Scientist: Which surface of the target, a TLDc domain-containing protein from Ovalentaria, does this antibody Fv cover?

The target sequence is: IILSHLLIASTNKLFFFQVFGAFCSDPFRVSKYCYGTGETFLFSFNPDFQQYRWSGENSYFVSGNWESLQIGGGGGGFALWLDADLYHGASFSCPTFHNAPLSTHEDFIVQDVEVWTVQN

The starting heavy and light chains are: VH: EVQLVQSGAEVKKPGSSVKVSCKASGGTFSDYTISWVRQAPGQGLEWMGVIAPANGRTDYAQKFQGRVTITADESTSTAYMELSSLRSEDTAVYYCARQPDGYYIGDLVYWGQGTLVTVSS VL: NFMLTQPHSVSESPGKTVTISCTRSSGSIDSYFVQWYQQRPGSAPTTVIYRDDQRPSGVPDRFSGSIDSSSNSASLTISGLKTEDEADYYCQSSGTPSLQAVFGGGTKLTVL

The predicted pose of the binder on its target:
Amino acid sequence: IILSHLLIASTNKLFFFQVFGAFCSDPFRVSKYCYGTGETFLFSFNPDFQQYRWSGENSYFVSGNWESLQIGGGGGGFALWLDADLYHGASFSCPTFHNAPLSTHEDFIVQDVEVWTVQN
Amino acid sequence: EVQLVQSGAEVKKPGSSVKVSCKASGGTFSDYTISWVRQAPGQGLEWMGVIAPANGRTDYAQKFQGRVTITADESTSTAYMELSSLRSEDTAVYYCARQPDGYYIGDLVYWGQGTLVTVSS
Amino acid sequence: NFMLTQPHSVSESPGKTVTISCTRSSGSIDSYFVQWYQQRPGSAPTTVIYRDDQRPSGVPDRFSGSIDSSSNSASLTISGLKTEDEADYYCQSSGTPSLQAVFGGGTKLTVL
């Protein structure tokens, strides 16, 4: 099983780093159809560790095209969106995870992105 | 059955505002985005904007930014489009449209019947 | 920031097959789904294809959609043309970031 771990660091107006991301059941790939399983979850450190597991309401876990990566969906929302340059991102609540926004502001500037894979 | 029922035709004077309603049924209102699309006489379809009722997020076409306001009232399952500073070229049929299942953005599958707005002096 | 270009008109005889093209000016056609709408005079648009190739309930299987990555275009194909298919047809797709939609200019189909 190949698993993906996405970690994003962003700064707020007060110079605090916000750290948040997702654990994805599948390796990232280009697809306009969504993929992944309910093993996918979100997390944040703001300030305490918070985990958002699958709500069971939909299966819109991950999609990625040539222009962006999106995690979570439904109702026009998404939990995490990153542009192709990994410079701009956005976070909203969404039905997939019933998450709070992962960032303090809806839009954020990426300071650092870490992507980890785990091979079994 | 999914239905989108819009308010009736309106006649407006230049400089005024119009607010068109779109009552949605079928499914949970906040699960789906509602887009607004207009069509001037003899012209094609023109996207105006969208609302995501679950979180209140809106996006507007640049042409209408500053003049259009899209809102939603979950308690009545109704979306609204308000266009201000009306001009004669705003004479058009205004449509609302909805996603089929809420998974993918941009799927405008269900359409309202349309609302004619006539702007004349 | 992109345009969808359709032919202004197409015509074909009853019983034949017609294809209406929709070419994307920038960004990849493969990145976002394409929808197709039919609009008869005086009526609201109705969806005949969504998500590139899916038919809503009630749409005959003689309507089909396809994507050609090499030409960066989508196509609506209508086989077994009937006079009732005479209408305007619009393609629609999306762009970054997320909620916005773009319509093609429309194609008038005449069934001769």

Colleague: It covers mostly loops: Lys32 to Cys34, the area around Tyr60, and a glycine run including Gly75 and Gly76. It also reaches target Asn65, Glu67, Trp81 and Phe92. Numbering runs sequentially along each chain, without an antibody scheme. All structures and binding effects here are computed, not measured.

Scientist: What does the first round, heavy-chain p.Thr33Asn with light-chain p.Asp30Gln/p.Thr96Ile, do?

Colleague: It is predicted to impair binding severely. Light-chain Thr96 hydrogen-bonds to target Glu67 and rests against Trp81, while the other replaced residues only graze the target. Isoleucine cannot make that bond, which may matter, but the variant has no reliable pose to inspect.

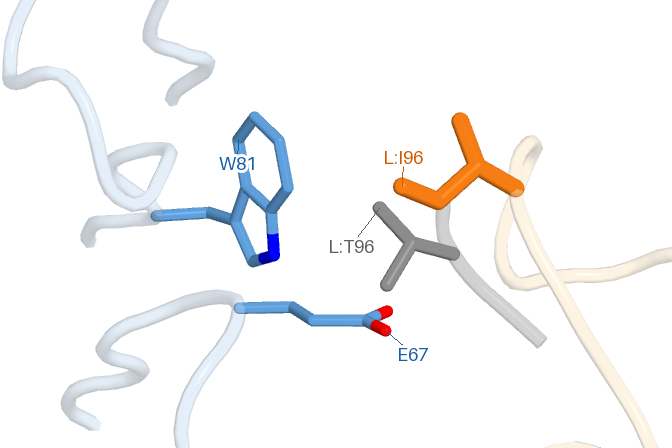
Light-chain p.Thr96Ile is shown with target Glu67 and Trp81, the old side chain gray, the new orange and the target residues blue. Dashes in these pictures mark polar contacts in a single prediction; a bond that most other predictions lack is treated as absent in the text.

Scientist: What about heavy-chain p.Asp31Glu/p.Arg57Leu with light-chain p.Arg51Ala/p.Asp53Trp?

Colleague: The predicted effect is strongly negative. In the start, heavy-chain Asp31 bonds backbone to backbone with target Gly75, heavy-chain Arg57 lies against target Phe92, and the light-chain pair brushes target Tyr33. Tryptophan could crowd that edge, though the variant's placement is too uncertain to tell.

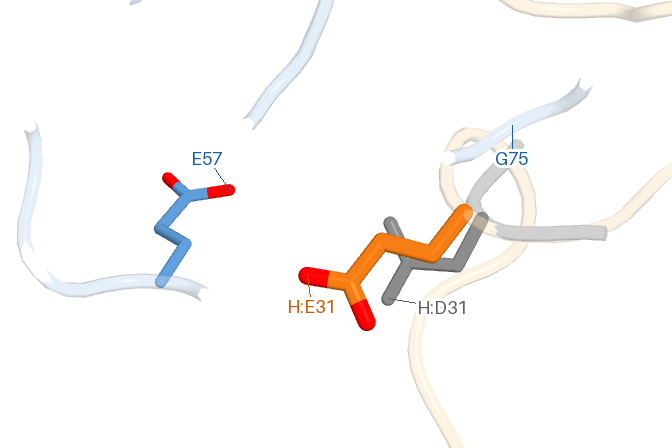
Heavy-chain p.Asp31Glu appears with target Glu57 and Gly75.

Scientist: And heavy-chain p.Thr33Ser with light-chain p.Phe33Ile/p.Asp52Thr/p.Ser98Phe?

Colleague: This set is predicted to impair binding greatly, and its new contacts are unresolved. Light-chain Phe33 sits against target Lys32 and Tyr33, and light-chain Asp52 forms a salt bridge with that lysine. Removing both ring and charge plausibly loosens the hold on this loop.

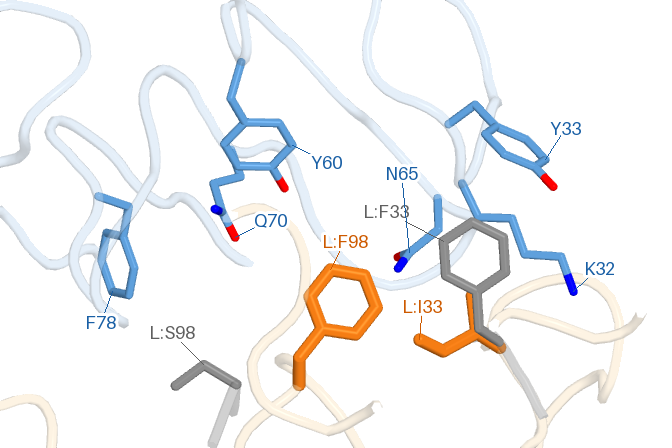
Light-chain p.Phe33Ile/p.Ser98Phe is overlaid on the earlier pose, with target Lys32, Tyr33, Asn65 and Phe78.

Scientist: How does heavy-chain p.Arg57Val with light-chain p.Asp30Glu/p.Ser31Asp/p.Tyr32Glu fare?

Colleague: Its predicted effect is sharply negative, without a dependable pose. Light-chain Ser31 bonds through its backbone to target Asn65, and light-chain Tyr32 hydrogen-bonds with target Lys32 and Glu67. Extra acids near Glu67 may be repelled, and valine offers less reach toward target Phe92.

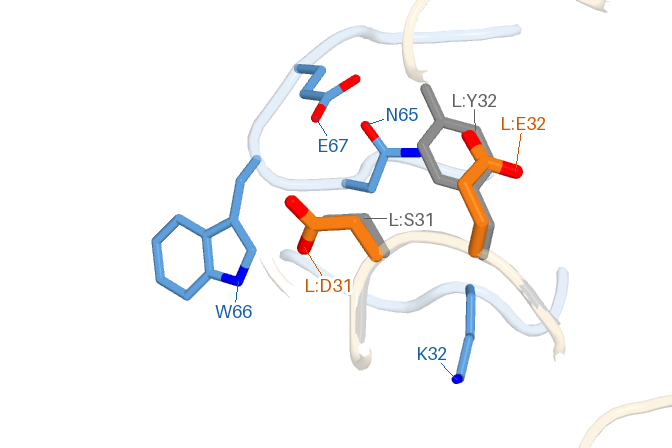
Light-chain p.Ser31Asp/p.Tyr32Glu is overlaid on the earlier pose, with target Lys32, Asn65, Trp66 and Glu67.

Scientist: What follows from heavy-chain p.Tyr104His/p.Ile105Leu with light-chain p.Phe33Pro?

Colleague: A large negative effect is predicted. Heavy-chain Tyr104, in CDR-H3, leans on target Tyr33 and Tyr60 and bonds to the Cys34 backbone. The variant cannot be placed reliably, but proline removes the light-chain ring beside target Lys32 and could distort CDR-L1.

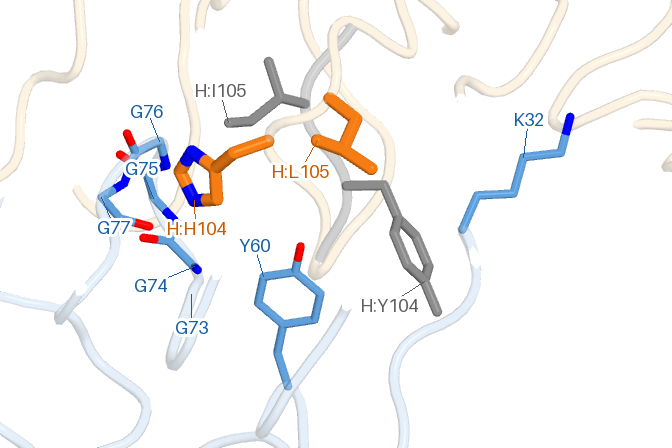
Heavy-chain p.Tyr104His/p.Ile105Leu is overlaid on the earlier pose, with target Lys32, Tyr60 and Gly73 to Gly77.

Scientist: And heavy-chain p.Asp31Lys/p.Tyr103Lys with light-chain p.Asp30Asn?

Colleague: These swaps are predicted to impair binding heavily, so the start remains the current lead. Heavy-chain Tyr103 lies against target Asn58 and Tyr60. Flexible, charged lysine probably replaces that flat ring poorly, although no trustworthy pose confirms it.

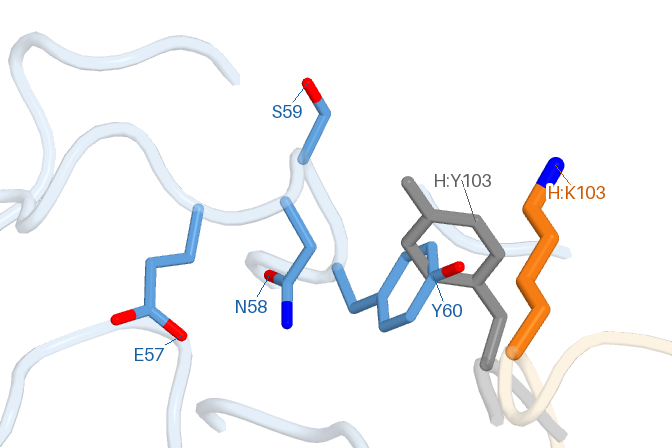
Heavy-chain p.Tyr103Lys appears with target Glu57, Asn58, Ser59 and Tyr60.

Scientist: What about heavy-chain p.Gln99Asp/p.Tyr104Arg with light-chain p.Arg51Ala?

Colleague: This round is predicted to improve binding, and the variant becomes the current lead. Heavy-chain 104 gives up its contacts with target Tyr33, Cys34 and Tyr60 and gains no steady replacement. Heavy-chain 99 loses a faint touch on target Gly76, while light-chain Ala51 skims target Tyr33 much like the arginine. The contacts at these positions don't explain the gain.

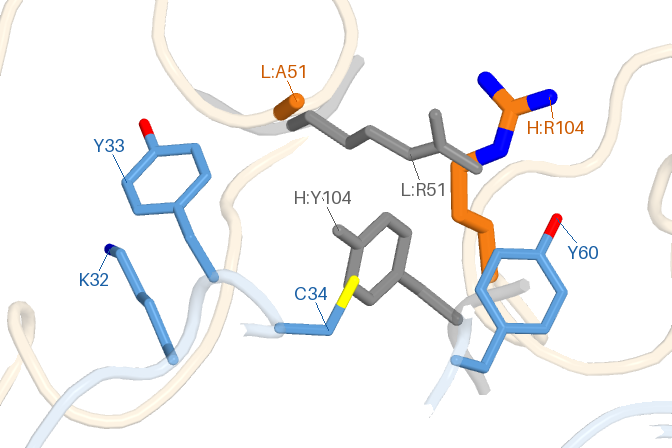
Heavy-chain p.Tyr104Arg and light-chain p.Arg51Ala appear with target Lys32, Tyr33, Cys34 and Tyr60.

Scientist: From there, what does heavy-chain p.Arg57Met with light-chain p.Asp30Ser/p.Tyr32Ser/p.Phe33Tyr do?

Colleague: The predicted effect is strongly negative, so none is kept. In the current lead, heavy-chain Arg57 bonds to the target Gly76 backbone and rests on Phe78 and Phe92. The replaced light-chain residues all engage target Lys32, and light-chain Tyr32 also bonds to target Glu67. Methionine lacks arginine's hydrogen-bond donors and serine lacks tyrosine's reach. Either could matter, but the new pose is uncertain.

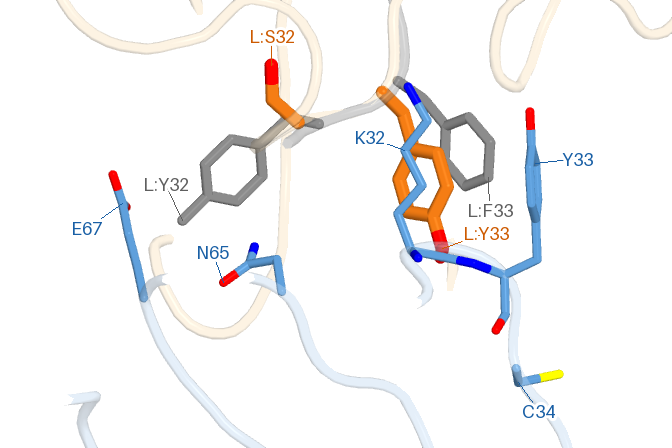
Light-chain p.Tyr32Ser/p.Phe33Tyr appears with target Lys32, Tyr33, Asn65 and Glu67.

Scientist: And heavy-chain p.Pro100Tyr/p.Ile105Glu with light-chain p.Ser94Gly/p.Gly95Asn?

Colleague: Here the predicted effect is positive, and all four swaps join the current lead. Of the old residues, only heavy-chain Ile105 even brushes the target, at Gly76, and none of the new ones holds a contact. Elsewhere, light-chain Pro97 gains packing against target Phe78, while heavy-chain Asp31 loses its backbone bond to target Gly75. Proline and glycine strongly influence backbone shape, so the CDR3 loops may settle differently.

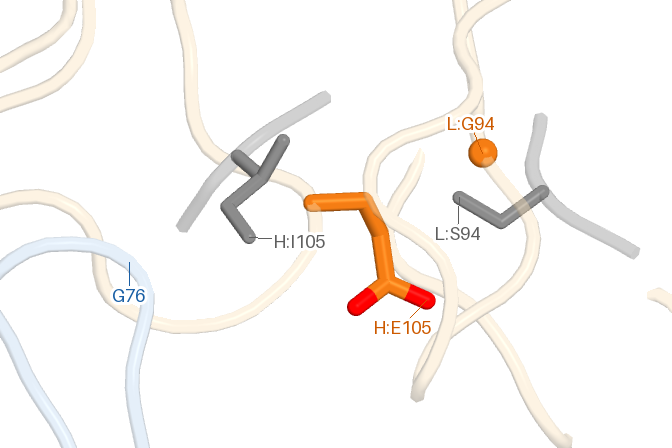
Heavy-chain p.Ile105Glu and light-chain p.Ser94Gly appear with target Gly76.

Scientist: How does heavy-chain p.Ala52Thr/p.Arg104Tyr with light-chain p.Ser31Asp compare?

Colleague: It is predicted to impair binding severely, leaving no credible pose. In the current lead, heavy-chain Arg104 now hydrogen-bonds to target Ser63, heavy-chain Ala52 fits against target Gly76, and light-chain Ser31 meets target Asn65. Losing the arginine, crowding the glycine or adding an acid could each contribute.

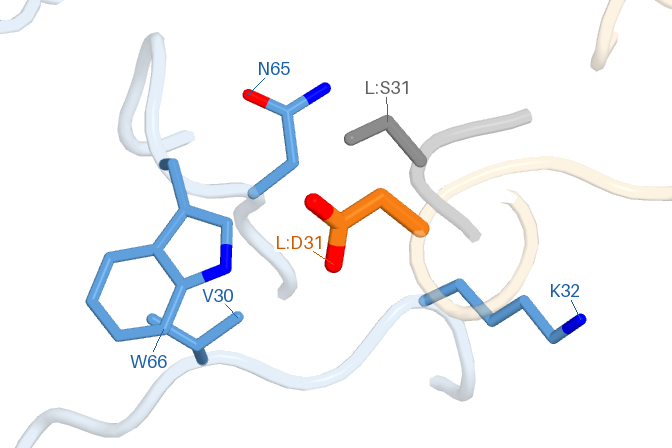
Light-chain p.Ser31Asp appears with target Val30, Lys32, Asn65 and Trp66.

Scientist: What about heavy-chain p.Asp101Ser/p.Arg104Tyr with light-chain p.Leu99Gly?

Colleague: The predicted effect is large and negative. Heavy-chain Asp101 bonds to and presses against target Tyr60 and pairs backbones with Gly75, whereas serine offers only a backbone bond to Tyr60. Heavy-chain 104 trades target Ser63 for the Cys34 backbone, and light-chain 99 loses its packing against target Gly76. Heavy-chain Asn55 and light-chain Tyr32 also lose hydrogen bonds. New contacts elsewhere with target Gly75 and Cys34 apparently don't compensate.

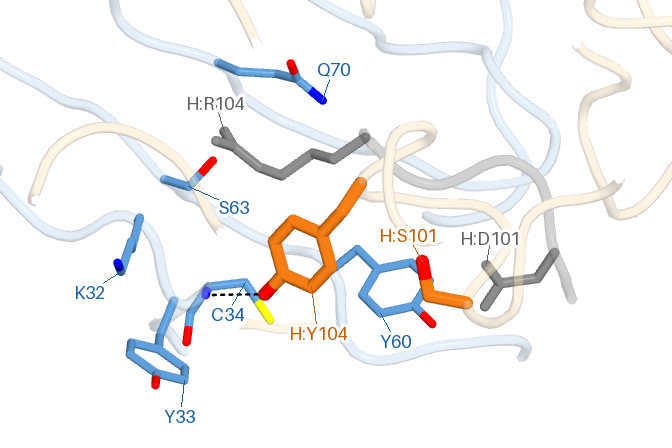
Heavy-chain p.Asp101Ser/p.Arg104Tyr appears with target Tyr33, Cys34, Tyr60 and Ser63.

Scientist: And heavy-chain p.Gly102Asp/p.Arg104Tyr with light-chain p.Gln54Glu?

Colleague: Together they are predicted to impair binding greatly. Heavy-chain Gly102 pairs backbones with target Gly76, but aspartate merely grazes Tyr60. Heavy-chain 104 exchanges its bond to target Ser63 for packing against Tyr33, and light-chain 54 has no steady contact either way. Heavy-chain Asp101 lets go of target Tyr60, and heavy-chain Asn55 loses its bond to target Gly76, suggesting a shifted fit. Each return to tyrosine accompanies other swaps, so its own share is unknown.

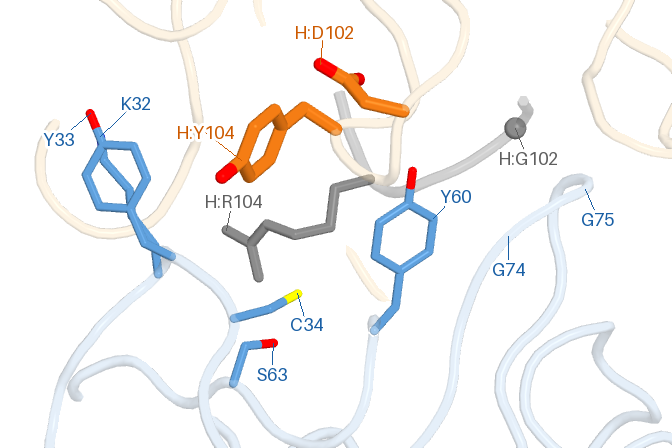
Heavy-chain p.Gly102Asp/p.Arg104Tyr appears with target Tyr33, Tyr60, Ser63 and Gly75.

Scientist: What does heavy-chain p.Ala52Ser with light-chain p.Ser31Phe/p.Leu99Asp do?

Colleague: The predicted effect is negative, though less drastic. Heavy-chain Ser52 stays against target Gly76 and adds bonds to the Gly75 and Gly76 backbones. Light-chain 31 moves from target Asn65 to Val30 and Trp66. Light-chain 99 leaves target Gly76 and puts a negative charge near Glu67, a repulsion that may outweigh the new bonds.

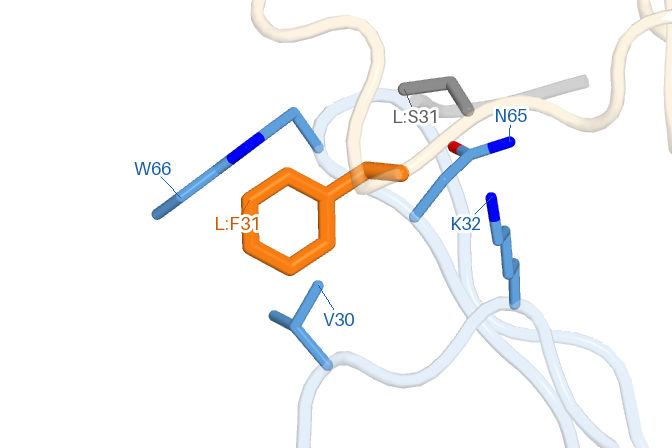
Light-chain p.Ser31Phe appears with target Val30, Lys32, Asn65 and Trp66.

Scientist: And light-chain p.Asp30Ile/p.Ser31His/p.Phe33Val?

Colleague: That combination is predicted to impair binding sharply. Light-chain 30 still only skims target Lys32, and light-chain His31 extends contact from target Asn65 to Trp66 and Glu67. Light-chain Val33, however, loses the ring's packing against target Lys32 and Tyr33, the likeliest cause, though it isn't isolated.

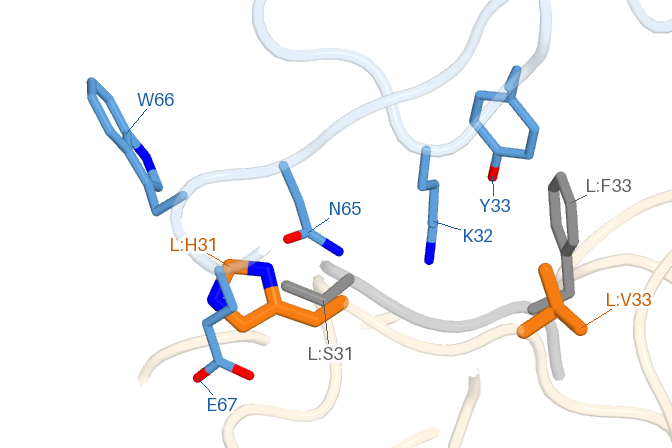
Light-chain p.Ser31His/p.Phe33Val appears with target Lys32, Tyr33, Asn65, Trp66 and Glu67.

Scientist: Which design comes out best overall?

Colleague: The ninth round's, carrying heavy-chain p.Gln99Asp/p.Pro100Tyr/p.Tyr104Arg/p.Ile105Glu and light-chain p.Arg51Ala/p.Ser94Gly/p.Gly95Asn. Together these are predicted to improve binding greatly over the start, with a confidently modelled interface.

Its sequence is: VH: EVQLVQSGAEVKKPGSSVKVSCKASGGTFSDYTISWVRQAPGQGLEWMGVIAPANGRTDYAQKFQGRVTITADESTSTAYMELSSLRSEDTAVYYCARDYDGYREGDLVYWGQGTLVTVSS VL: NFMLTQPHSVSESPGKTVTISCTRSSGSIDSYFVQWYQQRPGSAPTTVIYADDQRPSGVPDRFSGSIDSSSNSASLTISGLKTEDEADYYCQSGNTPSLQAVFGGGTKLTVL

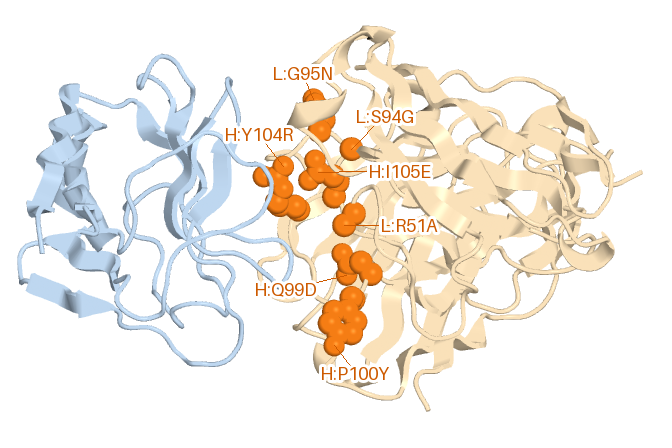
The whole final complex shows the target in pale blue, the binder in pale orange and the side chains that differ from the start as orange spheres.

Scientist: So what does this target want from a binder?

Colleague: The predictions favor a close fit and hydrogen bonds along the glycine loop, which offers only backbone. Small heavy-chain Ala52 and Gly102, polar heavy-chain Asn55 and Arg57, and nonpolar light-chain Leu99 surround target Gly76. Heavy-chain Asp101 and aromatic Tyr103 hold target Tyr60, and heavy-chain Tyr103 and Arg104 bond to target Ser63.

At target Lys32 and Tyr33, they favor the light-chain aromatics Tyr32 and Phe33 with acidic light-chain Asp52. Small light-chain Ser31 meets target Asn65, and light-chain Pro97 covers target Phe78 and Trp81. CDR3 positions without direct contacts seem to matter too.

Since the swaps come in groups, single-position advice is inference. Still, the predictions argue against losing the light-chain Phe33 ring, enlarging heavy-chain Gly102, replacing heavy-chain Arg57 or Arg104, and putting acids at light-chain 31, 32 or 99, near target Glu67.